# Replacements in a nanobody against a GIY-YIG domain protein

The target is a GIY-YIG domain-containing protein from Pseudomonadota: MPLDYVVYKLTFPNGKIYVGKDIGAQGHSLRYFGSWDNELVQKDFSDEQLRDFSIRKEIIFESKSKTEVSKKEGELILQLRSNVPSIGYNMTHRSQLSN

The starting nanobody, numbered sequentially rather than by an antibody scheme: EVQLVESGGGLVQPGRSLTLSCAASGFNVLRYPMGWYRQAPGKQRELVAAIFGATTNYADSVKGRFTISRDNAKNSIYLQMNSLRPEDTALYYCARRNTDGYGDEYFYWGQGTQVTVSS

Predicted structure:
Amino acid sequence: MPLDYVVYKLTFPNGKIYVGKDIGAQGHSLRYFGSWDNELVQKDFSDEQLRDFSIRKEIIFESKSKTEVSKKEGELILQLRSNVPSIGYNMTHRSQLSN
Amino acid sequence: EVQLVESGGGLVQPGRSLTLSCAASGFNVLRYPMGWYRQAPGKQRELVAAIFGATTNYADSVKGRFTISRDNAKNSIYLQMNSLRPEDTALYYCARRNTDGYGDEYFYWGQGTQVTVSS
């Protein structure tokens, strides 16, 4: 069953997060891992940790409006600070961190 | 150099099983999301199964029949395909998924291995 468009939050085993959206024509899919900064993730986890590594995915907003979902994604990245490297794995809005 | 080499495809009857293998070189399969994709003639390439760490995902059409796995010592991933159906006929690709945190993605692809399910 297709879902509405969504903003989702991923939580990694170290507590860091990634906030993303799914606005594809097929709606939300549990198959989509997300588009986190994988270079930073690789630095944060050893091979031993990756063997037992699981990512939690939560739907934190949904709407029939692509515009609302896209706006909400940006708001939540800033509100949750997932663009701060010590907190999350989003590259979007990192240039806005300098106050 | 990143290389992905698939093997194990073939012609099988409906209801039978196959195991696909993907040997990777130039990187550690544990450290990237890896997956199997397939493309039937005239259709777009679609995700079949993906693995990263201990997390796996499956397309709805294969859930319960296909299992993705990883062997870290052999730097390889596998796709166990049970209860094969004619609609599973496709060219199957191994892929490494690359992401940069901006919402974009790109893939390194293997050459593919053909699976044909026919009476």

Every structure and binding outcome described here is computed, not measured.

## T56F + Y102N + E105D

What happens when T56F in CDR2 joins Y102N + E105D in CDR3? Binder T56 has no steady contact, Y102 rests against target M91, and E105 grazes target Y32.

Predicted affinity rises sharply, and this variant becomes the running best. D105 hydrogen-bonds to target S35, N102 still meets target M91, and F56 brushes target F33. Binder T99 and D100 gain backbone hydrogen bonds to target N38 and W36, though binder R97 loses its bond to S35. CDR3 may be better seated, but no single replacement can take the credit.

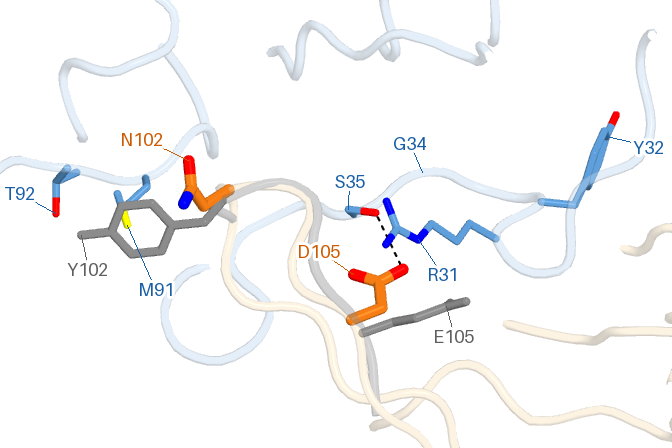
Y102N + E105D near target Y32, S35 and M91, with old side chains gray, new ones orange and target residues blue. The close-ups each come from a single predicted structure, whose polar contacts are dashed; some don't hold up in repeat predictions, and the text doesn't count them.

## F52S + R97L + D105S

How does the binder respond to F52S + R97L + D105S? Its F52 sits against target F33, W36, F53 and I55. R97 touches target R31 and bonds to the target backbone at G34, while D105 bonds to target S35.

The variant comes out far behind in the prediction. It cannot be placed reliably on the target, so its contacts are unknown. Losing an aromatic ring from a hydrophobic patch is one plausible cause.

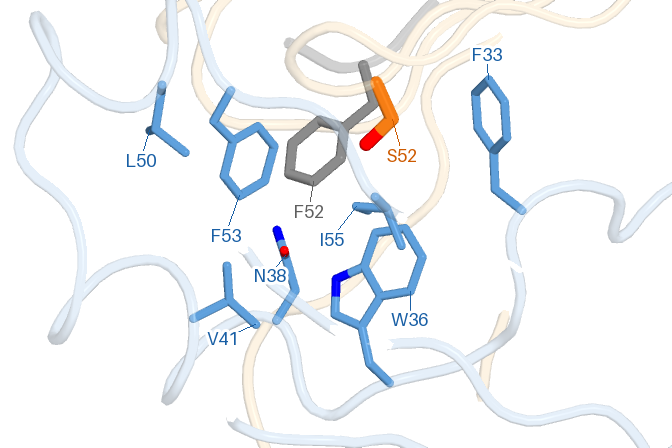
F52S laid onto the earlier pose, beside target F33, W36 and F53.

## T99F + G101F

What do two phenylalanines do in CDR3? Binder T99 touches target S35 and bonds to the backbone of W36 and N38. Binder G101 makes backbone hydrogen bonds with target S35, W36 and M91.

Predicted affinity falls steeply. F99 lies against the same target residues without the hydrogen bonds, and F101 has no steady contact. The rings probably keep the two backbones from pairing.

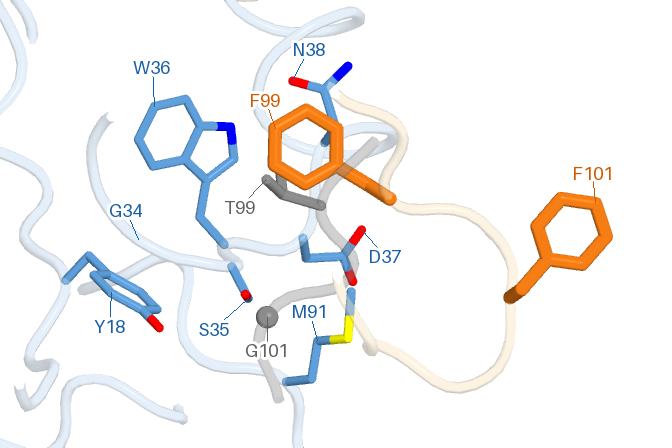
T99F + G101F with target S35, W36, N38 and M91.

## L30W + D105I

What follows from tryptophan at 30 and isoleucine at 105? Binder L30, in CDR1, leans on target D47, L50 and R51, and D105 bonds to target S35.

Predicted affinity is much lower, and no dependable pose emerges. Tryptophan may crowd its site, and an isoleucine side chain cannot hydrogen-bond, but there are no contacts to test either idea.

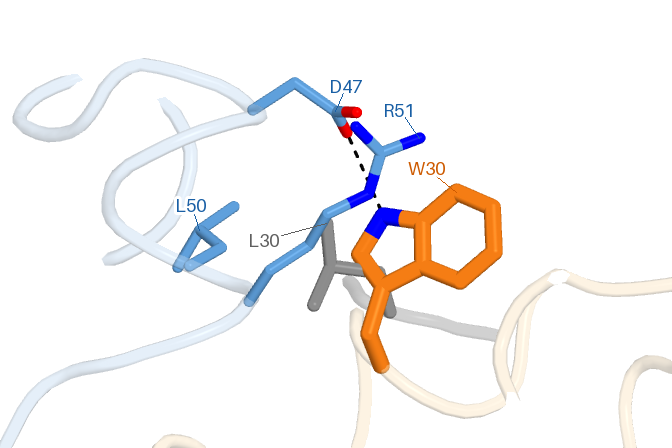
L30W with target D47, L50 and R51.

## P33V + A54S + T55V

How do P33V in CDR1 and A54S + T55V in CDR2 fare? Binder P33 contacts target F33 and W36. A54 touches target D52 and pairs with the target backbone at F53. T55 touches target F33 and bonds to the backbone of target I55.

This variant comes out ahead in the prediction and is the new running best. V33 keeps proline's partners, binder S54 bonds to the backbone of target R51 and F53, and V55 meets target Y32, F33 and S54. The added hydroxyl and broader packing may outweigh the backbone bonds lost by binder positions 55 and 100.

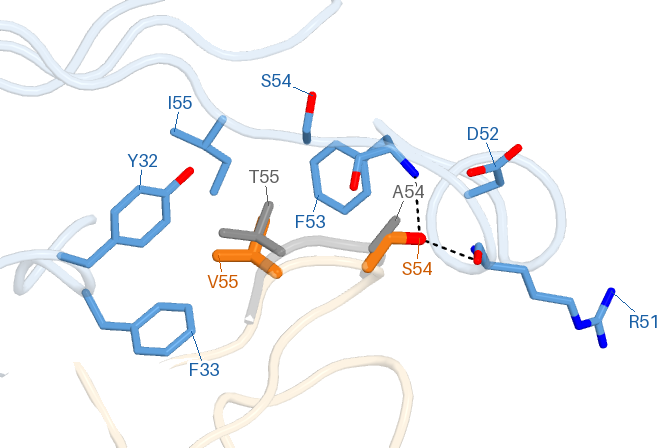
A54S + T55V with target Y32, F33, R51 and F53.

## F52I + G53F + G101M

What if F52 becomes isoleucine while two glycines gain side chains? Binder F52 contacts target F33, W36, V41, F53 and I55. G53 skims target L50 and F53, and G101 pairs with the target backbone.

Predicted affinity falls a long way. The pose shifts, with I52 retaining only target F33 and the binder's new F53 taking over much of the patch. M101 has no steady contact. The relocated ring apparently cannot make up for the disturbance to both loops.

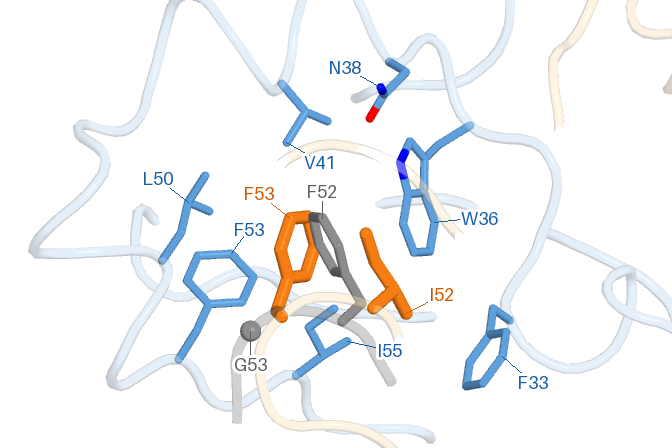
F52I + G53F with target F33, W36, L50 and F53.

## N57E + D105E

What is the effect of glutamate at both 57 and 105? Binder N57, in CDR2, rests on target F33, and D105 bonds to target S35.

Predicted affinity is about the same, so the running best stays. E57 adds a salt bridge to target R31, while E105 has no steady contact. A gain and a loss may cancel, or both may matter little.

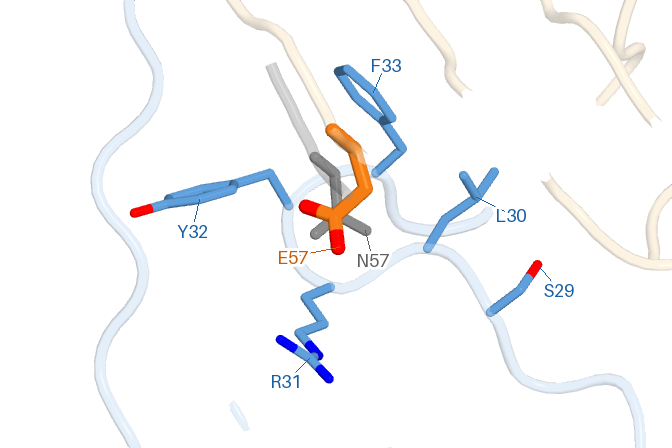
N57E with target R31, Y32 and F33.

## F52I + T99L

How do branched hydrocarbon side chains fare at 52 and 99? Binder F52 covers the hydrophobic patch around target W36, and T99 bonds to the backbone of target W36 and N38.

The pair comes out far behind in the prediction, without a trustworthy pose. Isoleucine lacks the broad aromatic face and leucine lacks threonine's hydroxyl, so either could be responsible.

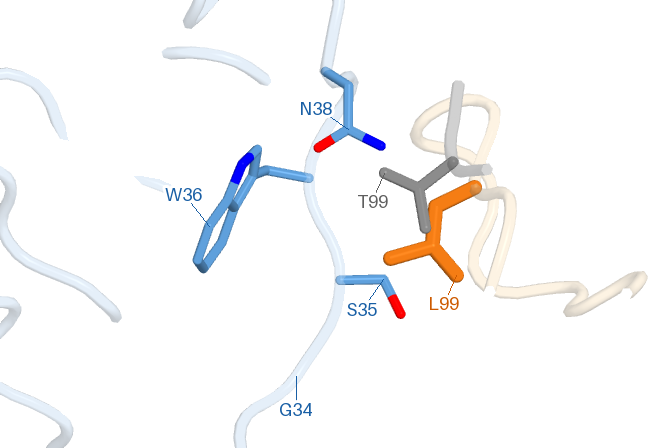
T99L with target S35, W36 and N38.

## F56M + N57V + T99R

What does arginine at 99 do alongside F56M + N57V? Binder F56 grazes target F33 and N57 lies against it, while T99 bonds to target W36 and N38.

Predicted affinity is far lower. M56 has no steady contact, and V57 meets target R31 and F33. R99 bonds to the backbone of target S35, but threonine's bonds disappear, as do those from binder G101 to target S35 and W36. The long side chain probably displaces the neighboring backbone.

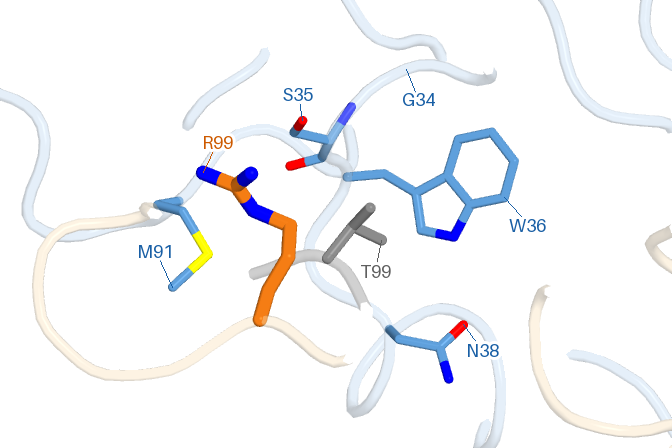
T99R with target S35, W36 and N38.

## F56T + R97A + G101Y

What happens when 56 returns to threonine, together with R97A + G101Y? Binder F56 brushes target F33, R97 bonds to the backbone of target F33 and G34, and G101 pairs with target S35, W36 and M91.

Predicted affinity falls. T56 still brushes F33, A97 has no steady contact, and Y101 only skims target M91 and H93. Binder T99 also loses its bond to target N38, suggesting that CDR3 has loosened.

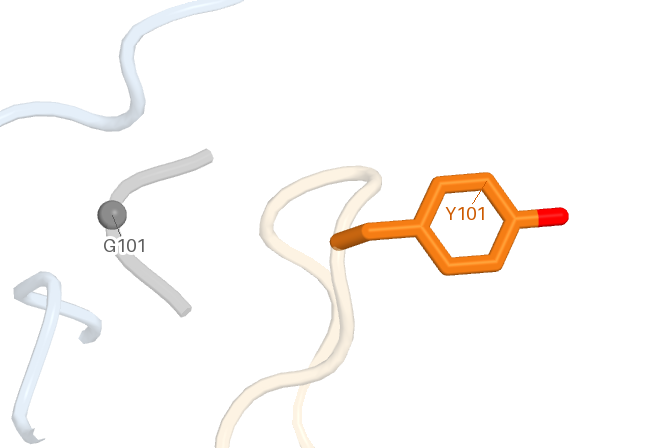
G101Y with the old binder laid onto the new pose, and no target residue near enough to draw.

## S54A + F56T + D105E

What comes of restoring three starting residues? Binder S54 bonds to the backbone of target R51 and F53, F56 grazes target F33, and D105 bonds to target S35.

The variant comes out behind in the prediction. A54 keeps only the bond to F53, T56 still grazes F33, and E105 just reaches S35. The lost hydrogen bonds are a likely cause, although D105E causes no net change when paired with N57E.

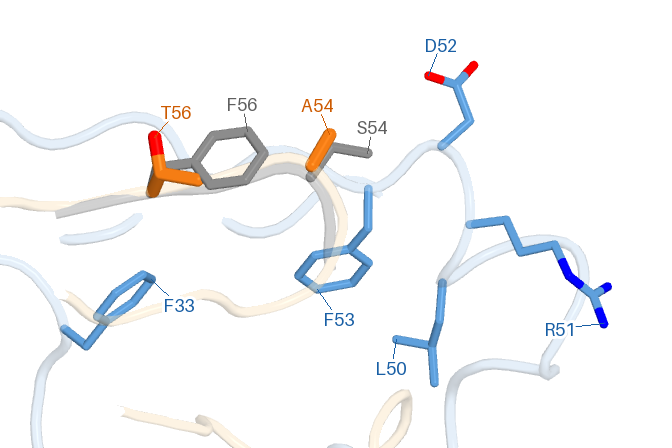
S54A + F56T with target F33, R51 and F53.

## V29T + G53A

What do threonine at 29 and an added methyl group at 53 change? Binder V29, in CDR1, has no steady contact, and G53 lightly touches target L50 and F53.

Predicted affinity is higher, making this the running best. A53 nestles against target L50 and F53, and binder S54 gains a backbone bond to L50. T29 has no steady contact, so alanine filling a small hydrophobic gap is the likelier explanation, though it is not tested alone.

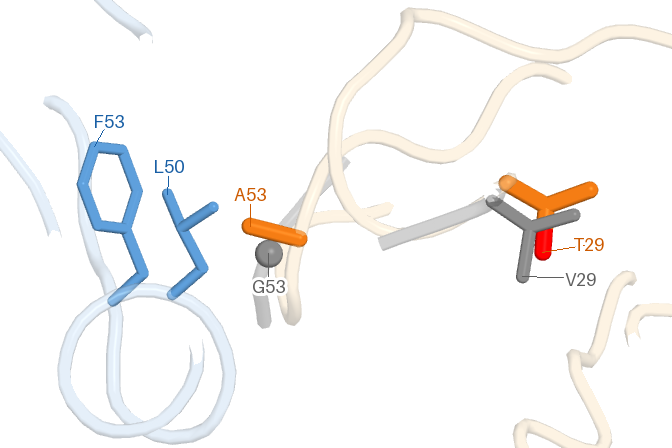
V29T + G53A with target L50 and F53.

## L30Y + F52Y + S54Y

How does the interface respond to three tyrosines? Binder L30 contacts target D47, L50 and R51, F52 occupies the hydrophobic patch, and S54 bonds to the backbone of target L50 and F53.

Predicted affinity falls sharply. Y30 keeps leucine's partners, and Y52 reaches target I55 but leaves V41 and L50. Y54 trades its backbone bonds for a bond to target D52, and binder A53 loses its packing against L50. The extra bulk may spoil the close fit of CDR2.

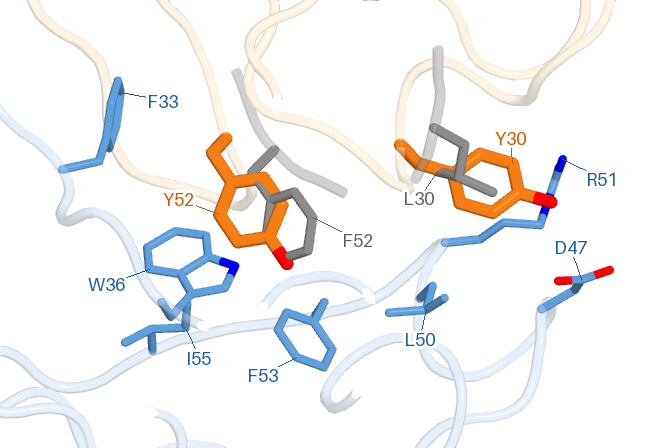
L30Y + F52Y with target F33, W36, D47 and L50.

## R31Y + S54D + G101Y

What if all three loops change, through R31Y + S54D + G101Y? Binder R31 forms a salt bridge with target D47 and hydrogen bonds with target N38, Q42 and F45. Binder S54 and G101 both bond to the target backbone.

In the prediction, the variant comes out far behind, and its placement is uncertain. Tyrosine cannot form the salt bridge, aspartate may be repelled by target D52, and bulk at 101 may again obstruct pairing.

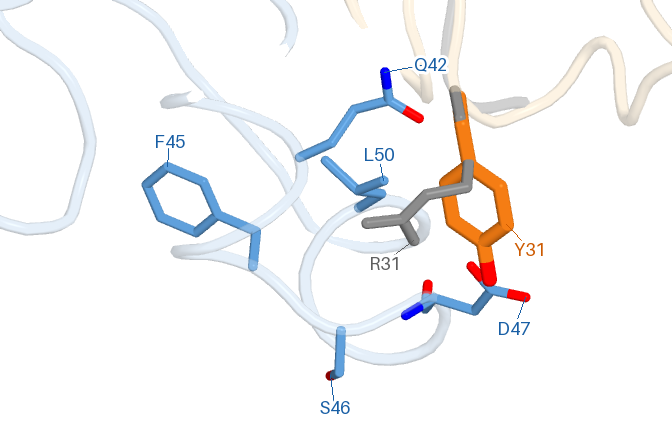
R31Y laid onto the earlier pose, beside target Q42, F45 and D47.

## A53Q + G101Y

How do glutamine at 53 and tyrosine at 101 fare? Binder A53 sits against target L50 and F53, while G101 pairs with target S35, W36 and M91.

Predicted affinity is much lower. With no reliable pose, contacts cannot explain the result, but both sites plausibly lack room for a large side chain.

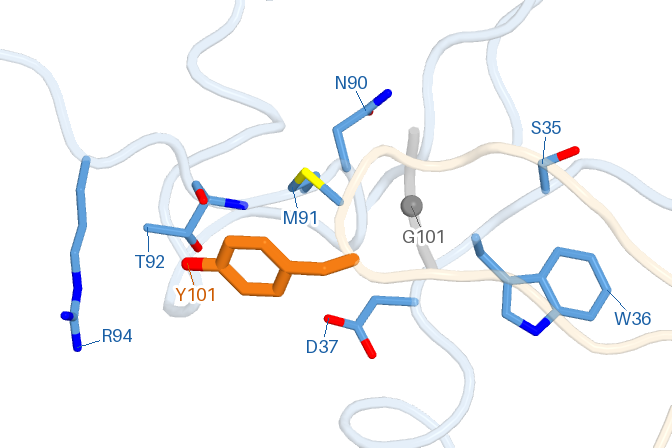
G101Y laid onto the earlier pose, beside target S35, W36 and M91.

## L30R + F52Y + F56Y

What follows when L30 becomes arginine and two phenylalanines gain hydroxyls? Binder L30 touches target D47, L50 and R51, F52 fills the hydrophobic patch, and F56 skims target Y32 and F33.

This combination comes out far behind in the prediction and finds no convincing pose. A hydroxyl at 52 may be costly to bury, and arginine at 30 would face the target's positive R51 as well as its negative D47.

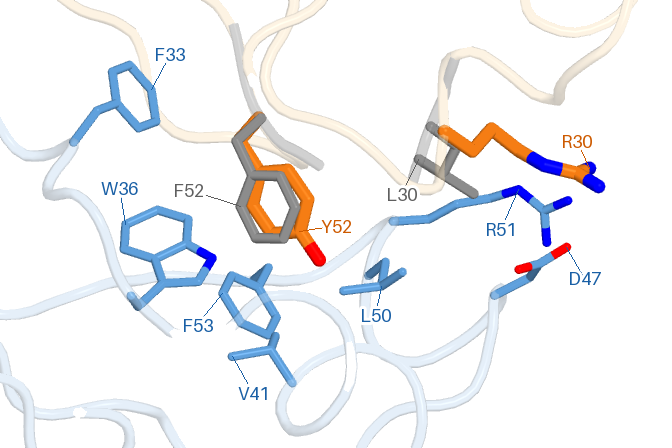
L30R + F52Y laid onto the earlier pose, beside target W36, D47 and R51.

## Y32R + S54F + F56I

What does Y32R in CDR1 do alongside S54F + F56I? Binder Y32 rests on target Q42, binder S54 bonds to target L50 and F53, and F56 grazes target Y32 and F33.

Predicted affinity falls greatly. R32 only brushes target N38 and E39, F54 leans on target R51 without serine's bonds, and I56 grazes target F33. Binder R31 also shifts a backbone bond from target N38 to Q42. Both loops probably sit less snugly.

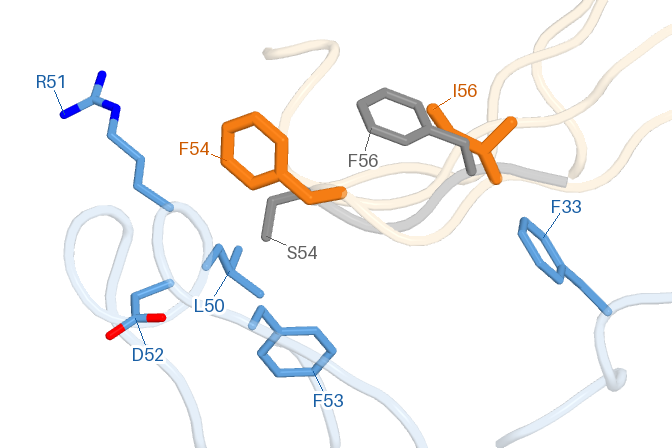
S54F + F56I with target F33, R51 and F53.

## I51L + G101L + G103W

What happens when I51L in CDR2 accompanies leucine and tryptophan in place of two CDR3 glycines? Binder I51 and G103 lightly touch target F33 and S35 respectively, and G101 pairs with the target backbone.

Predicted affinity is lower, and the running best stands. L51 still grazes F33, W103 skims target R94, and L101 makes only glancing contacts. The bonds from binder R97 to target S35 and from T99 to target N38 also vanish, again suggesting an unseated CDR3.

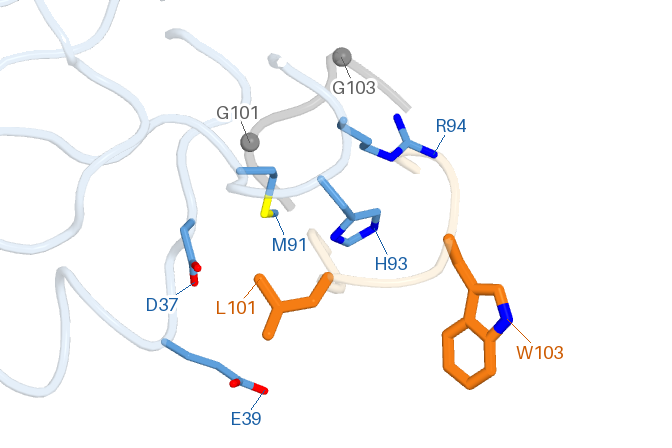
G101L + G103W with the old binder laid onto the new pose, near target M91, H93 and R94.

## The overall best design

The best design carries V29T + P33V + G53A + A54S + T55V + F56 from T56F, along with Y102N + E105D. Its predicted affinity is far higher than that of the starting nanobody, and its interface is modelled with confidence.

Its sequence: EVQLVESGGGLVQPGRSLTLSCAASGFNTLRYVMGWYRQAPGKQRELVAAIFASVFNYADSVKGRFTISRDNAKNSIYLQMNSLRPEDTALYYCARRNTDGNGDDYFYWGQGTQVTVSS

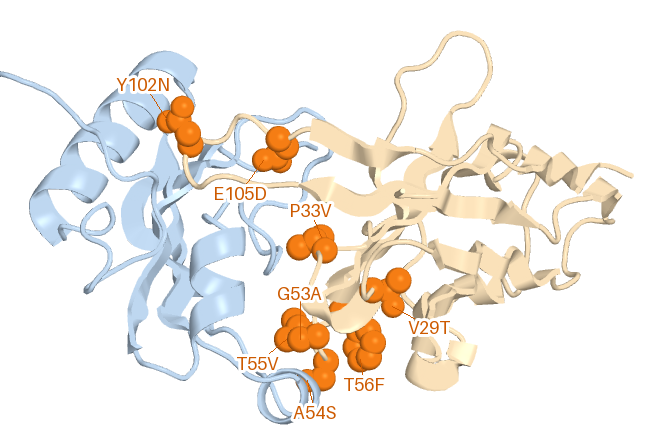
The final complex, with the target pale blue, the binder pale orange and side chains that differ from the start as orange spheres.

## What does this target want from a binder?

Because replacements always come in groups here, each preference is an inference. In CDR2, the predictions favor phenylalanine at 52 against target F33, W36, V41, L50 and F53. Compact neighbors complete the fit: alanine at 53, valine at 55 and at CDR1 position 33, and serine at 54 for hydrogen bonds to the target backbone.

In CDR3, they favor threonine at 99 and glycine at 101, which let the loop pair with the backbone of target S35, W36, N38 and M91. Binder R97 and D105 add bonds to S35. In CDR1, the favored designs keep L30 and Y32 for packing, and R31 for its salt bridge to target D47.

The predictions argue against serine, isoleucine or tyrosine at binder position 52, and against bulky side chains at 53, 54, 99 and 101. Every variant with such a replacement comes out behind, probably because this surface rewards one well-placed aromatic ring and residues small enough to let the backbones meet.